# Design review: a nanobody against UPF0250 protein IMCC3088_1564

The target is UPF0250 protein IMCC3088_1564, from Pseudomonadota; the sequence shown may be one domain of it. The binder is a nanobody of 125 residues. Both chains are numbered sequentially from their first residue.

Target sequence: MSQPEPPKIEFPCDYPVKILGRQCDHFETTIFEIVETHAPGFDRAQISRKVSREGTFCSLTITITATGEPQLAAMHQALMDSGLVNMVI

Starting binder sequence: EVQLVESGGGLVQPGGSLRLSCAASGFTIEGYAIAWFRQAPGKEREGVSGIVPFDGNTYYADSVKGRFTISSDNAKNTVYLQMNSLRPEDTAVYYCARVTSFRYWYKSTSGVDYWGKGTLVTVSS

Predicted complex (target, then binder):
């Protein structure tokens, strides 16, 4: 008996990536460079930015064209490797 | 040290309700993503619900939508799972987890960096 399949993402698609980490002066710049590397030409007009009430955390939502799981995995790893990011959805 | 401590599990009849709590220490939940997973006997651990306390966005597996509600209290550094209309198939050990990704989260544990010890929920007549 096969297990129920997980929901499948049909690629390519518009994918609103949420990136949460500690706010610092270079947070946005560092994240944008990483996202551009893995999803060139993302729409900068689609960026949403929020900062926590005490200014400790920053959340960026960036809509990219997701082309496959290898792209998303590599981008996730690069974002985590930056040392600034706590999670990527 | 990062810790996640679940409580609120127990025995309940079908149709009943339970509220699970996940008390976090060693980090501030507002800066992270928190999820509930469950594991029934003989099955793999599966994602149930997730929350991003920063902005209150919530996620649910299809099997629990409309019955379970996830929430957070950032001041208490605690995440809750309100479980209503419980069914025998909800019987499982429920785990609180800190996650770095919600991609395939309800069918995969690859995005989890810290697990709680779990709390048992039994739904039986």
């Amino acid at each position: 008996m096969s297990q129920p399949e997980p929901p499948k993402i049909e690629f390519p698609c518009d994918y609103p990536v949420k990136i949460l980490g500690r706010q610092c002066d270079h947070f946005e710049t560092t994240i944008f460079e990483i996202v551009e590397t893995h999803a060139p030409g993302f729409d900068r007009a689609q960026i949403s930015r929020k900062v926590s009430r005490e200014g400790t955390f920053c959340s960026l939502t960036i809509t990219i064209t997701a082309t496959g799981e290898p792209q998303l995995a590599a981008m996730h790893q690069a974002l985590m490797d930056s040392g600034l990011v706590n999670m990527v959805i | 040290e990062v810790q996640l401590v679940e409580s609120g599990g127990g025995l309940v009849q079908p149709g009943g309700s339970l509220r699970l709590s996940c008390a976090a220490s060693g980090f501030t939940i507002e800066g992270y993503a928190i999820a509930w997973f469950r594991q029934a006997p003989g099955k793999e651990r599966e994602g149930v619900s997730g929350i991003v306390p920063f902005d209150g966005n919530t996620y649910y597996a299809d099997s629990v939508k409309g019955r379970f509600t996830i929430s957070s209290d950032n001041a208490k550094n605690t995440v809750y799972l309100q479980m209503n209309s419980l069914r025998p198939e909800d019987t499982a050990v429920y785990y609180c987890a800190r996650v770095t990704s919600f991609r395939y989260w309800y069918k995969s544990t690859s995005g989890v960096d810290y697990w709680g010890k779990g709390t048992l929920v039994t739904v039986s007549s």

All structures and binding effects here are computed, not measured, and any of them could be mistaken.

## The site and the starting contacts

The modelled site combines a strand surface, one face of a helix and the loop near the target's N-terminus. The strands offer greasy side chains (Leu20, Phe57, Met87, Ile89) beside the positive charges of Lys18 and Lys50. The helix presents Glu69, Leu72 and His76, and the loop is rich in prolines.

All three binder loops take part. In CDR1, Thr28 and Glu30 lie against target Phe57, the backbone of Gly31 hydrogen-bonds to target Asn86, and Tyr32 and Ala33 cover Asn86 and Met87. In CDR2, Phe54 sits among Leu20, Lys50, Val51, Ser52, Phe57 and Ser59, while Asp55 forms a salt bridge with Lys18. In CDR3, Thr100 pairs backbone to backbone with Val88, Phe102 meets Ile89, Arg103 bridges to Glu69, and Tyr106 touches Pro7.

Each candidate below is compared with the parent, meaning the best design up to that point.

## The CDR2 tip and the CDR1 turn

The first candidate carries Phe54→Leu. The substitution is predicted to be neutral, and the parent stays. Leu54 keeps most of the pocket, still touching target Leu20, Lys50, Ser52, Phe57 and Ser59, and it exchanges Val51 for Cys58. A likely reason is that leucine is greasy and large enough to fill much the same space.

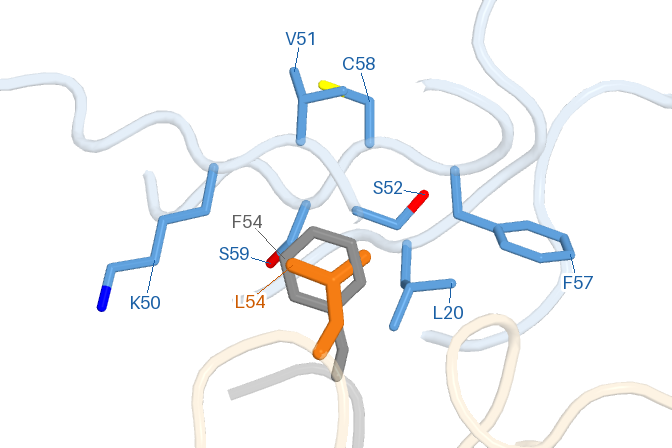
Phe54→Leu, with the old side chain in gray, the new one in orange and target residues including Leu20, Lys50, Phe57 and Ser59 in blue. Throughout, dashed lines are the polar contacts of just the one model drawn; only those that persist from model to model count as bonds in the text.

Next come Gly31→Ser and Tyr32→Asp together. This candidate strongly underperforms the parent in silico and is dropped. In the parent, Gly31 holds target Asn86 through its backbone and Tyr32 lies on the same residue. The model does not place either new side chain reliably, so the contacts cannot explain the loss or divide it between the two.

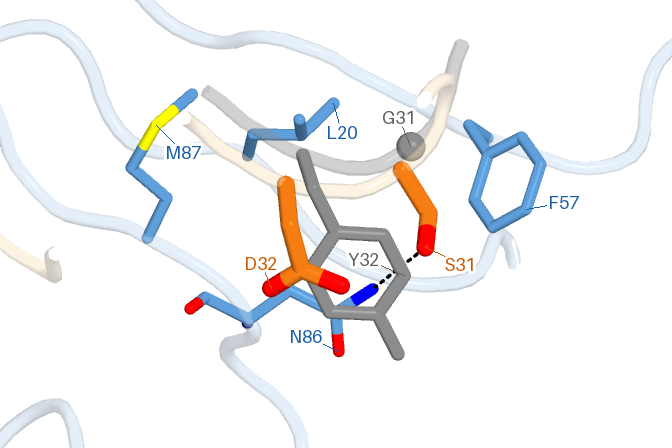
Gly31→Ser and Tyr32→Asp, near target Leu20, Phe57, Asn86 and Met87.

Gly31→Arg tests the same turn alone. Predicted binding is reduced, and the parent is kept. Arg31 retains the backbone hydrogen bond to target Asn86 and adds contact with Phe57, but the binding pose shifts. The binder's Thr28 and Glu30 both lose Phe57, and Thr100 loses Met80. Perhaps the bulk of arginine, where glycine had no side chain, pushes its neighbors away.

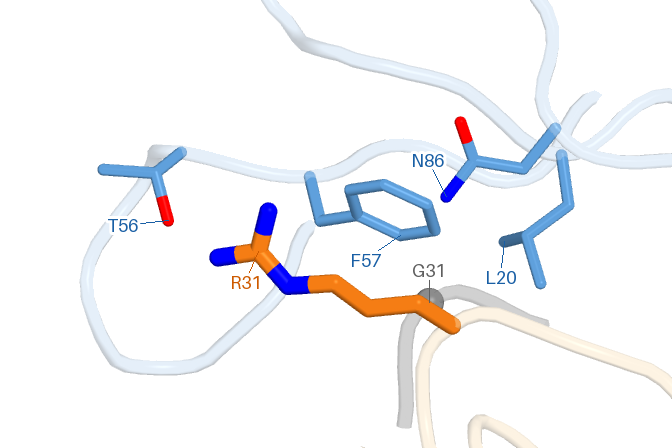
Gly31→Arg, with target Leu20, Thr56, Phe57 and Asn86.

## The far end of CDR3

Lys107→Leu changes a residue at the edge of the interface. This candidate outperforms the parent in silico and becomes the new parent. Lys107 only grazes target Pro4, and Leu107 makes no lasting contact at all. Elsewhere, the binder's Ser101 gains a hydrogen bond to target His76 and Tyr104 moves from Glu69 toward Tyr15, while Val52 loses Met87. These mixed changes do not clearly account for the gain.

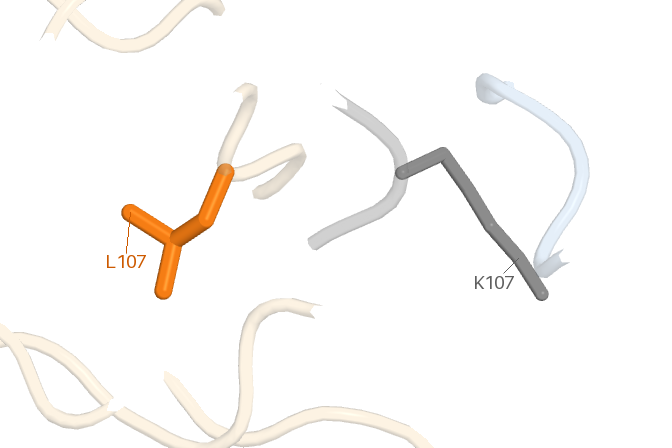
Lys107→Leu, with the old binder laid onto the new pose and no target residue close enough to be drawn.

The next candidate combines Glu30→Ser, Gly31→Asn and Trp105→Arg. It is predicted to diminish binding greatly, so it is not carried forward. Ser30 gives up target Phe57 for a faint touch on Leu20. Asn31 keeps the backbone bond to Asn86 and reaches Phe57. Arg105 loses the contact that Trp105 made with Pro7. Replacing a broad aromatic surface with a charge may hurt beside proline, but the three effects cannot be separated.

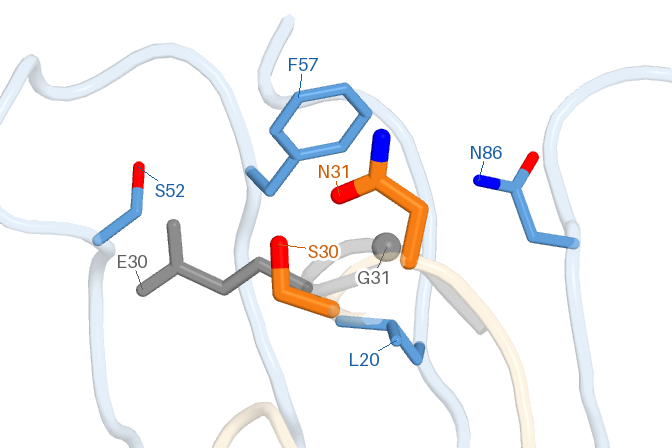
Glu30→Ser and Gly31→Asn, with target Leu20, Ser52, Phe57 and Asn86.

## CDR1, the CDR2 tip and the base of CDR3

Gly31→Thr is a single substitution. It is predicted to be strongly deleterious, and the parent is unchanged. On paper Thr31 looks well connected: it touches target Leu20, Phe57 and Asn86 and still hydrogen-bonds to Asn86. The only listed loss is Phe54's contact with Val51. The contacts do not explain so large a drop, though added bulk at a glycine position is a possible cause.

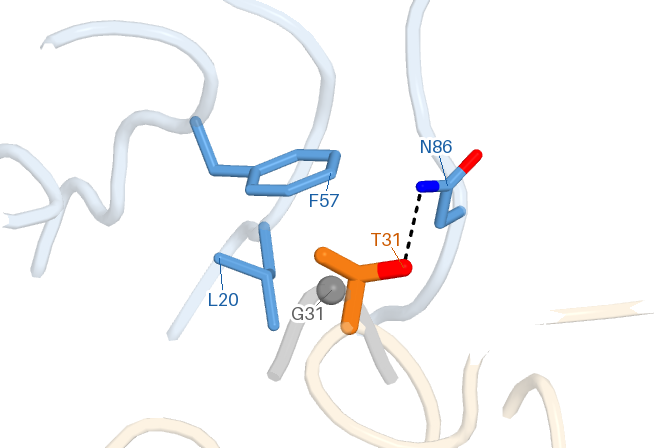
Gly31→Thr, with target Leu20, Phe57 and Asn86.

Phe54→Ala returns to the CDR2 tip. The substitution is expected to hurt, and the parent stays in place. Ala54 retains only a light touch on target Leu20 where Phe54 met six residues. The binder's Glu30 picks up Ser52 and a salt bridge with target Arg53, evidently not enough to compensate. The small methyl group probably leaves the greasy pocket underfilled.

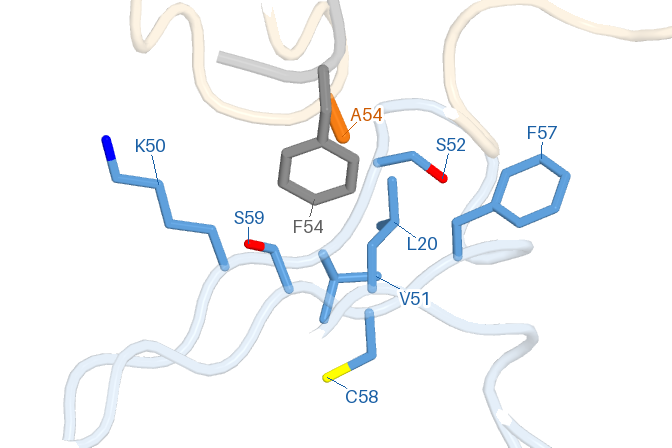
Phe54→Ala, with target residues including Leu20, Lys50, Val51, Phe57 and Ser59.

Thr100→Gly strips a side chain at the base of CDR3. Predicted binding is reduced, and the candidate is set aside. The backbone pairing with target Val88 survives, but the contact with Met80 goes. Tyr104 gains Pro7 and Ile9, and Trp105 gains Ile89, without rescuing the design. The missing side chain is the plainest suspect.

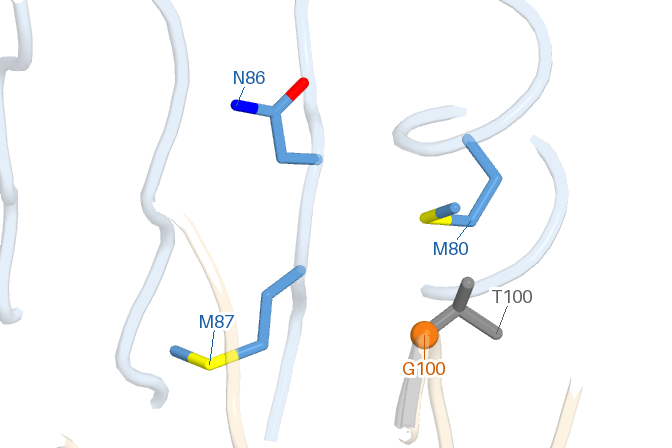
Thr100→Gly, with target Met80, Asn86 and Met87.

Glu30→Leu and Asn57→Asp arrive together, one in CDR1 and one in CDR2. The pair is predicted to boost binding and becomes the parent. Leu30 stays on target Phe57, now as a greasy side chain instead of a charged one. Asp57 forms a salt bridge with Lys18, which Asn57 only brushed. Opposite charges plausibly help there, but the candidate does not show which substitution matters more.

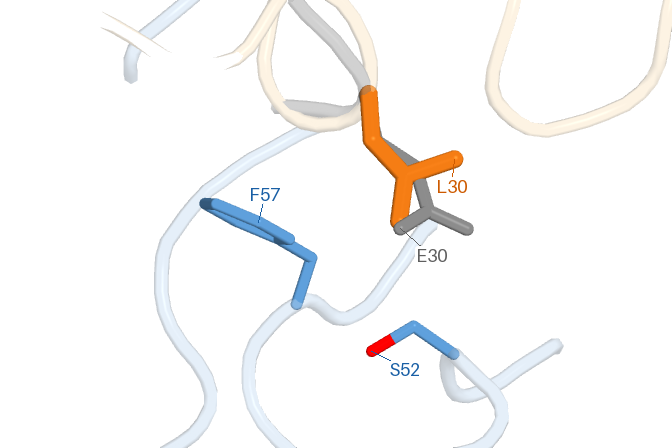
Glu30→Leu, with target Ser52 and Phe57.

## The CDR1 turn and the CDR3 arm

The following candidate carries Gly31→Gln and Arg103→Phe. It underperforms the parent in silico and goes no further. Gln31 still hydrogen-bonds to target Asn86 and adds Phe57. Phe103 remains against Leu72 and His76 and gains Ala73, but it cannot keep Arg103's salt bridge with Glu69 or its hydrogen bond to His76. That lost charge pairing may contribute, alongside whatever Gln31 costs.

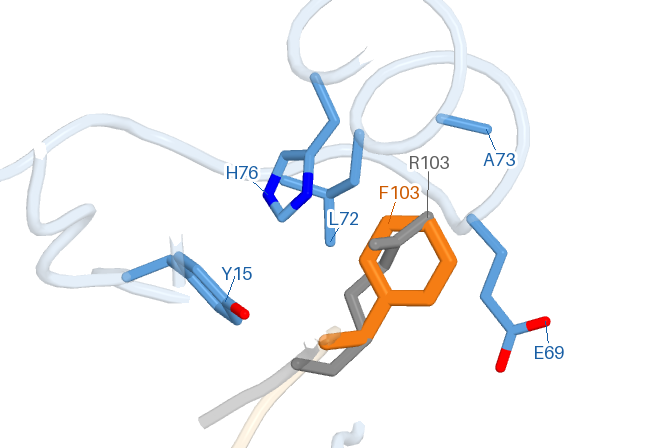
Arg103→Phe, with target Tyr15, Glu69, Leu72, Ala73 and His76.

Tyr32→Gln, Ser101→Ala and Tyr106→Ala are tried as a set. Predicted binding is greatly reduced, and the parent holds. Gln32 still covers target Asn86. Ala101 loses the hydrogen bond to His76 and merely grazes Val88, and Ala106 drops Tyr106's contact with Pro6. All three trade a larger or more polar group for less, which may explain the fall without ranking the causes.

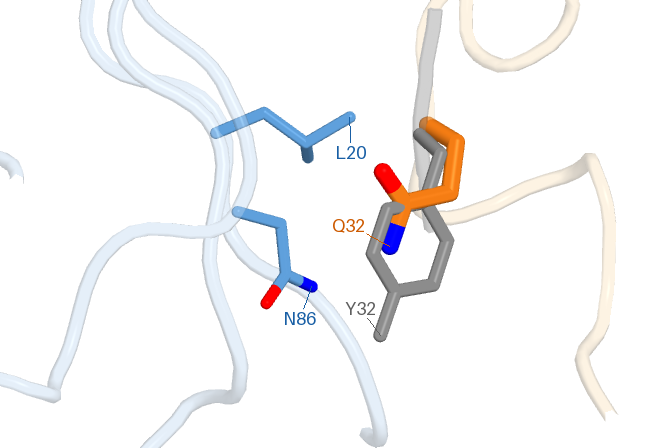
Tyr32→Gln, with target Leu20 and Asn86.

Gly31→Met, Val52→Tyr and Tyr106→Phe go the other way, mostly adding bulk. The candidate is nevertheless predicted to be strongly deleterious and is rejected. Met31 touches target Leu20, Gly21, Phe57 and Asn86 but loses the backbone bond to Asn86. Tyr52 gains Lys18, Leu20, Ile89 and a hydrogen bond to Ser59, and Phe106 still covers the prolines. Meanwhile Leu30 loses Phe57 and Thr100 loses Met80. Crowding may outweigh the new contacts.

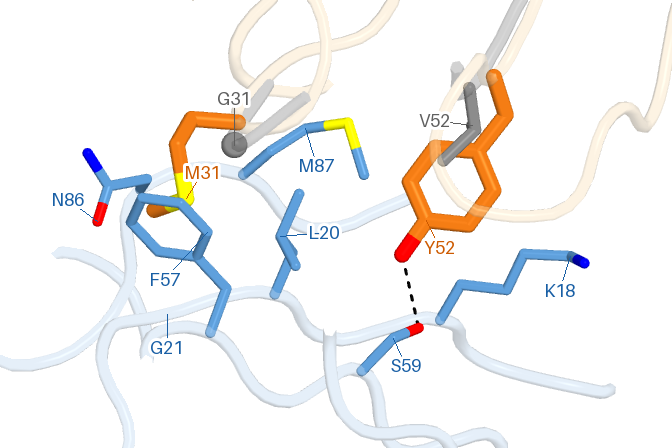
Val52→Tyr and Gly31→Met, with target residues including Lys18, Leu20, Phe57, Ser59 and Asn86.

Ser101→Leu and Arg103→Lys both fall on the CDR3 arm. Together they are expected to hurt, so the parent is retained. Leu101 touches target His76 and Val88 but cannot make Ser101's hydrogen bond to His76. Lys103 keeps the salt bridge with Glu69 while losing Leu72 and His76, and Trp105 slips off Ile9 and Tyr15. Matching the charge alone does not seem to replace arginine, though Leu101 clouds that reading.

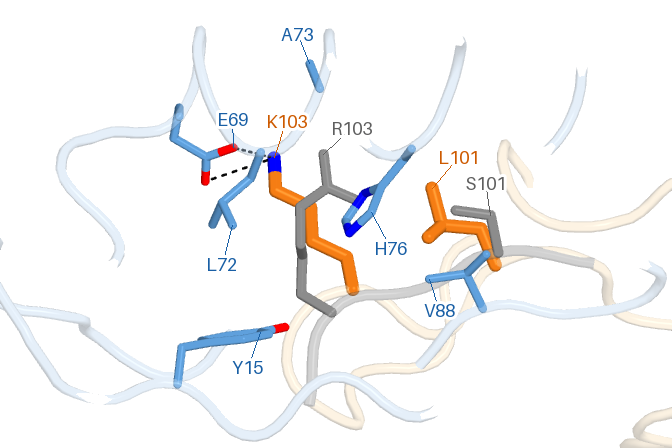
Arg103→Lys and Ser101→Leu, with target residues including Glu69, Leu72, His76 and Val88.

## The edge and center of CDR1

Leu30→Ile swaps one greasy side chain for another. Predicted binding is unchanged, and the parent remains. Ile30 touches target Phe57 more lightly than Leu30 does and brushes Leu20. The similar size and greasiness of the two probably explain the tie.

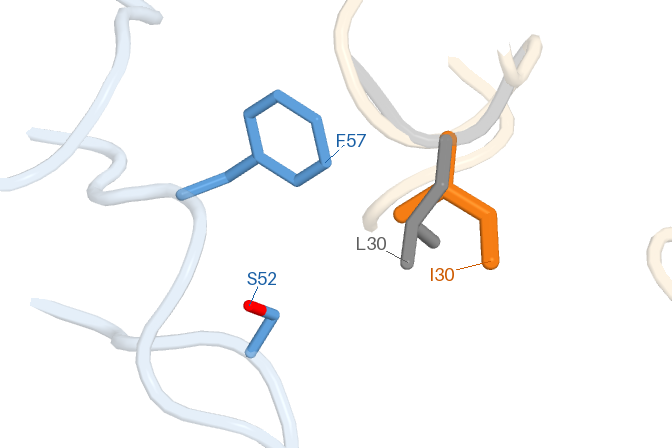
Leu30→Ile, with target Ser52 and Phe57.

Gly31→Asp and Tyr32→Asn alter the turn as a pair. The candidate falls far below the parent in predicted binding and is discarded. The parent's backbone bond from Gly31 and the cover from Tyr32 both involve target Asn86. The new side chains are not modelled with any certainty, so their contacts offer no explanation.

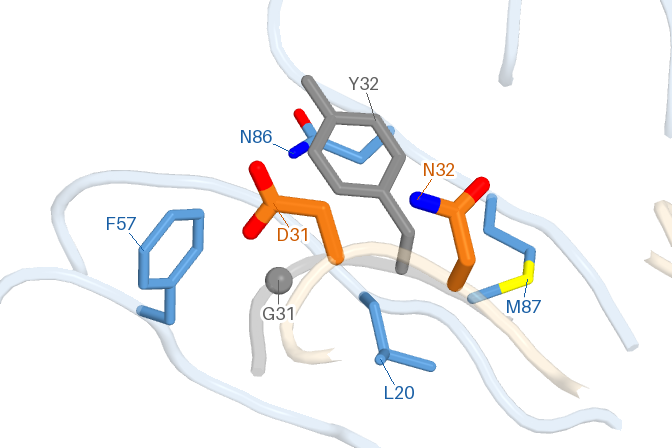
Gly31→Asp and Tyr32→Asn, with target Leu20, Phe57, Asn86 and Met87.

## The CDR2 tip together with CDR3

Phe54→Leu returns, now with Phe102→Tyr and Tyr104→Arg. The trio is predicted to be beneficial and becomes the parent. Leu54 again fills the pocket around target Leu20 and Phe57. Tyr102 keeps the backbone pairing with Val88 and the contact with Ile89. Arg104 stays on Tyr15, adds Pro16 and Ile89, and hydrogen-bonds to the backbone of Pro16, despite sitting close to the like charge of Lys18. Arginine's added polar contacts may help, but the gain belongs to the trio.

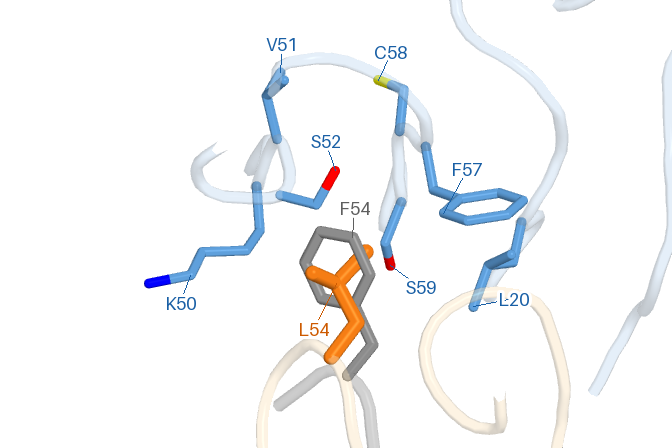
Phe54→Leu, with target residues including Leu20, Lys50, Phe57, Cys58 and Ser59.

Gly31→His and Arg103→Asn are tested next. This candidate strongly underperforms the parent in silico and is not kept. His31 preserves the backbone bond to target Asn86 and meets Phe57, but Thr28 loses Phe57. Asn103 gives up the salt bridge with Glu69 and the contact with Leu72, touching Tyr15 instead. Losing a charge opposite Glu69 is a reasonable partial explanation.

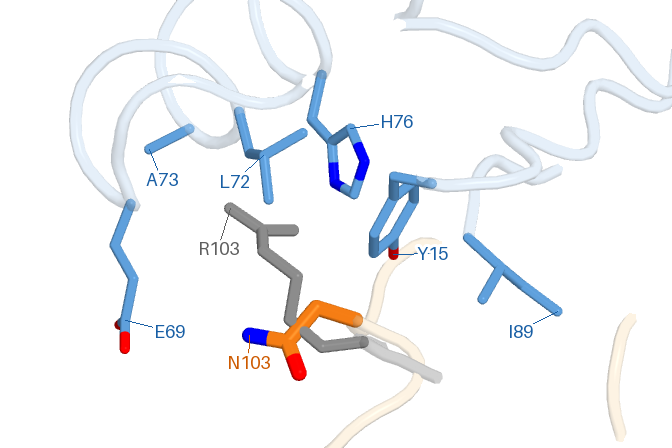
Arg103→Asn, with target residues including Tyr15, Glu69, Leu72 and His76.

## The CDR1 core and the base of CDR3

Gly31→Tyr and Ala33→Ile both enlarge CDR1. The pair is predicted to diminish binding severely, and the parent stands. Tyr31 touches target Phe57 and Asn86 and hydrogen-bonds to Arg22, but the backbone bond to Asn86 disappears. Ile33 trades Met87 for Ile89. Around them, Thr28 loses Phe57, Tyr32 loses Asn86 and Val52 loses Met87. The added bulk probably disturbs these neighbors.

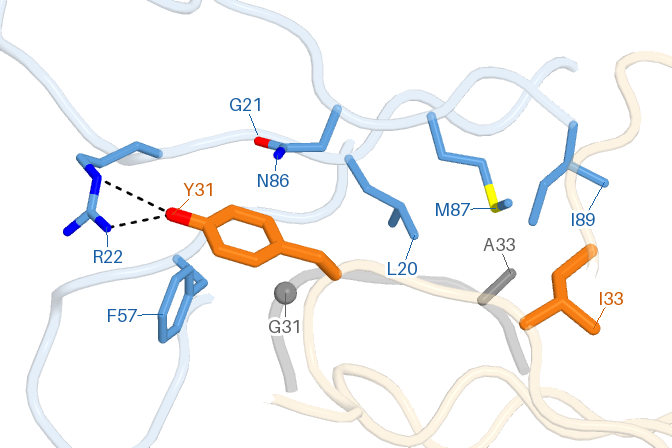
Gly31→Tyr and Ala33→Ile, with target residues including Arg22, Phe57, Asn86, Met87 and Ile89.

Thr100→Leu revisits the base of CDR3. It is predicted to be neutral, leaving the parent as it was. Leu100 keeps the backbone pairing with target Val88 and adds contact with Met80. That extra greasy contact appears to bring no net advantage.

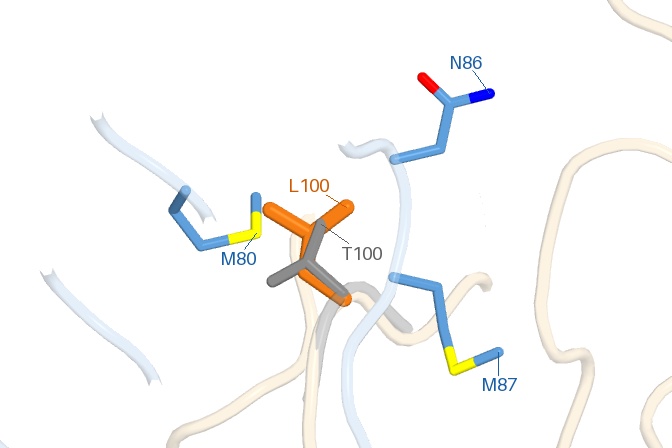
Thr100→Leu, with target Met80, Asn86 and Met87.

## The best design

The best design overall is the parent that emerged from the Phe54→Leu, Phe102→Tyr and Tyr104→Arg candidate. It also carries Glu30→Leu, Asn57→Asp and Lys107→Leu, and its predicted binding is far better than that of the starting design.

Final binder sequence: EVQLVESGGGLVQPGGSLRLSCAASGFTILGYAIAWFRQAPGKEREGVSGIVPLDGDTYYADSVKGRFTISSDNAKNTVYLQMNSLRPEDTAVYYCARVTSYRRWYLSTSGVDYWGKGTLVTVSS

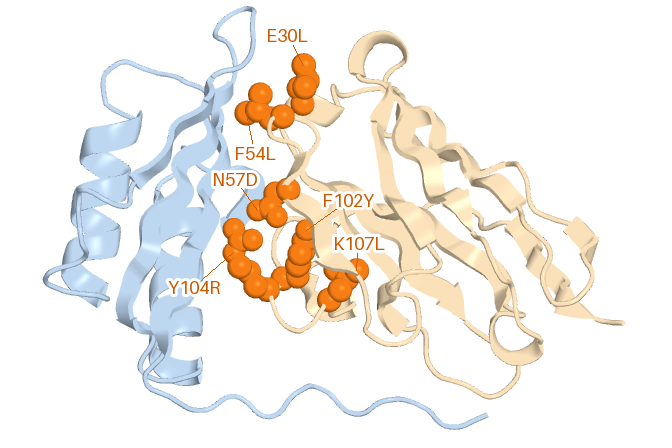
The whole final complex, with the target in pale blue, the binder in pale orange and the side chains that differ from the start as orange spheres.

## What this target wants from a binder

The predictions favor leaving position 31 as glycine. Every replacement there lowers predicted binding, whether small, large, polar or charged. Arginine and threonine do so alone; the others came with partners. Keeping the backbone bond to target Asn86 does not save them, so a new side chain contact here is poor evidence of improvement. Tyr32 also looks worth keeping, although its replacements were never tested alone.

Position 54 calls for a sizeable greasy side chain in the pocket around Leu20 and Phe57: phenylalanine and leucine serve about equally, and alanine is too small. Position 30 tolerates leucine or isoleucine beside Phe57. Near Lys18 and Lys50, negative charge is a sensible match, supplied by Asp55 and Asp57, though the benefit of Asp57 was never separated from that of Leu30.

In CDR3, the predictions favor a side chain at position 100, where threonine and leucine are equivalent and glycine is worse. Arginine at 103 suits Glu69 and Leu72; phenylalanine, lysine and asparagine all accompany losses, always with another substitution present. Ser101, Trp105 and Tyr106 are best left alone on similarly shared evidence. Arg104 and Tyr102 belong to a successful combination, so neither has proven value alone. Leu107 helps by itself in the predictions, for reasons the contacts do not reveal.

The main things to avoid are bulk in the CDR1 turn, an underfilled pocket at the CDR2 tip, and the loss of positive charge opposite Glu69. A longer list of contacts is not, by itself, a sign of better predicted binding.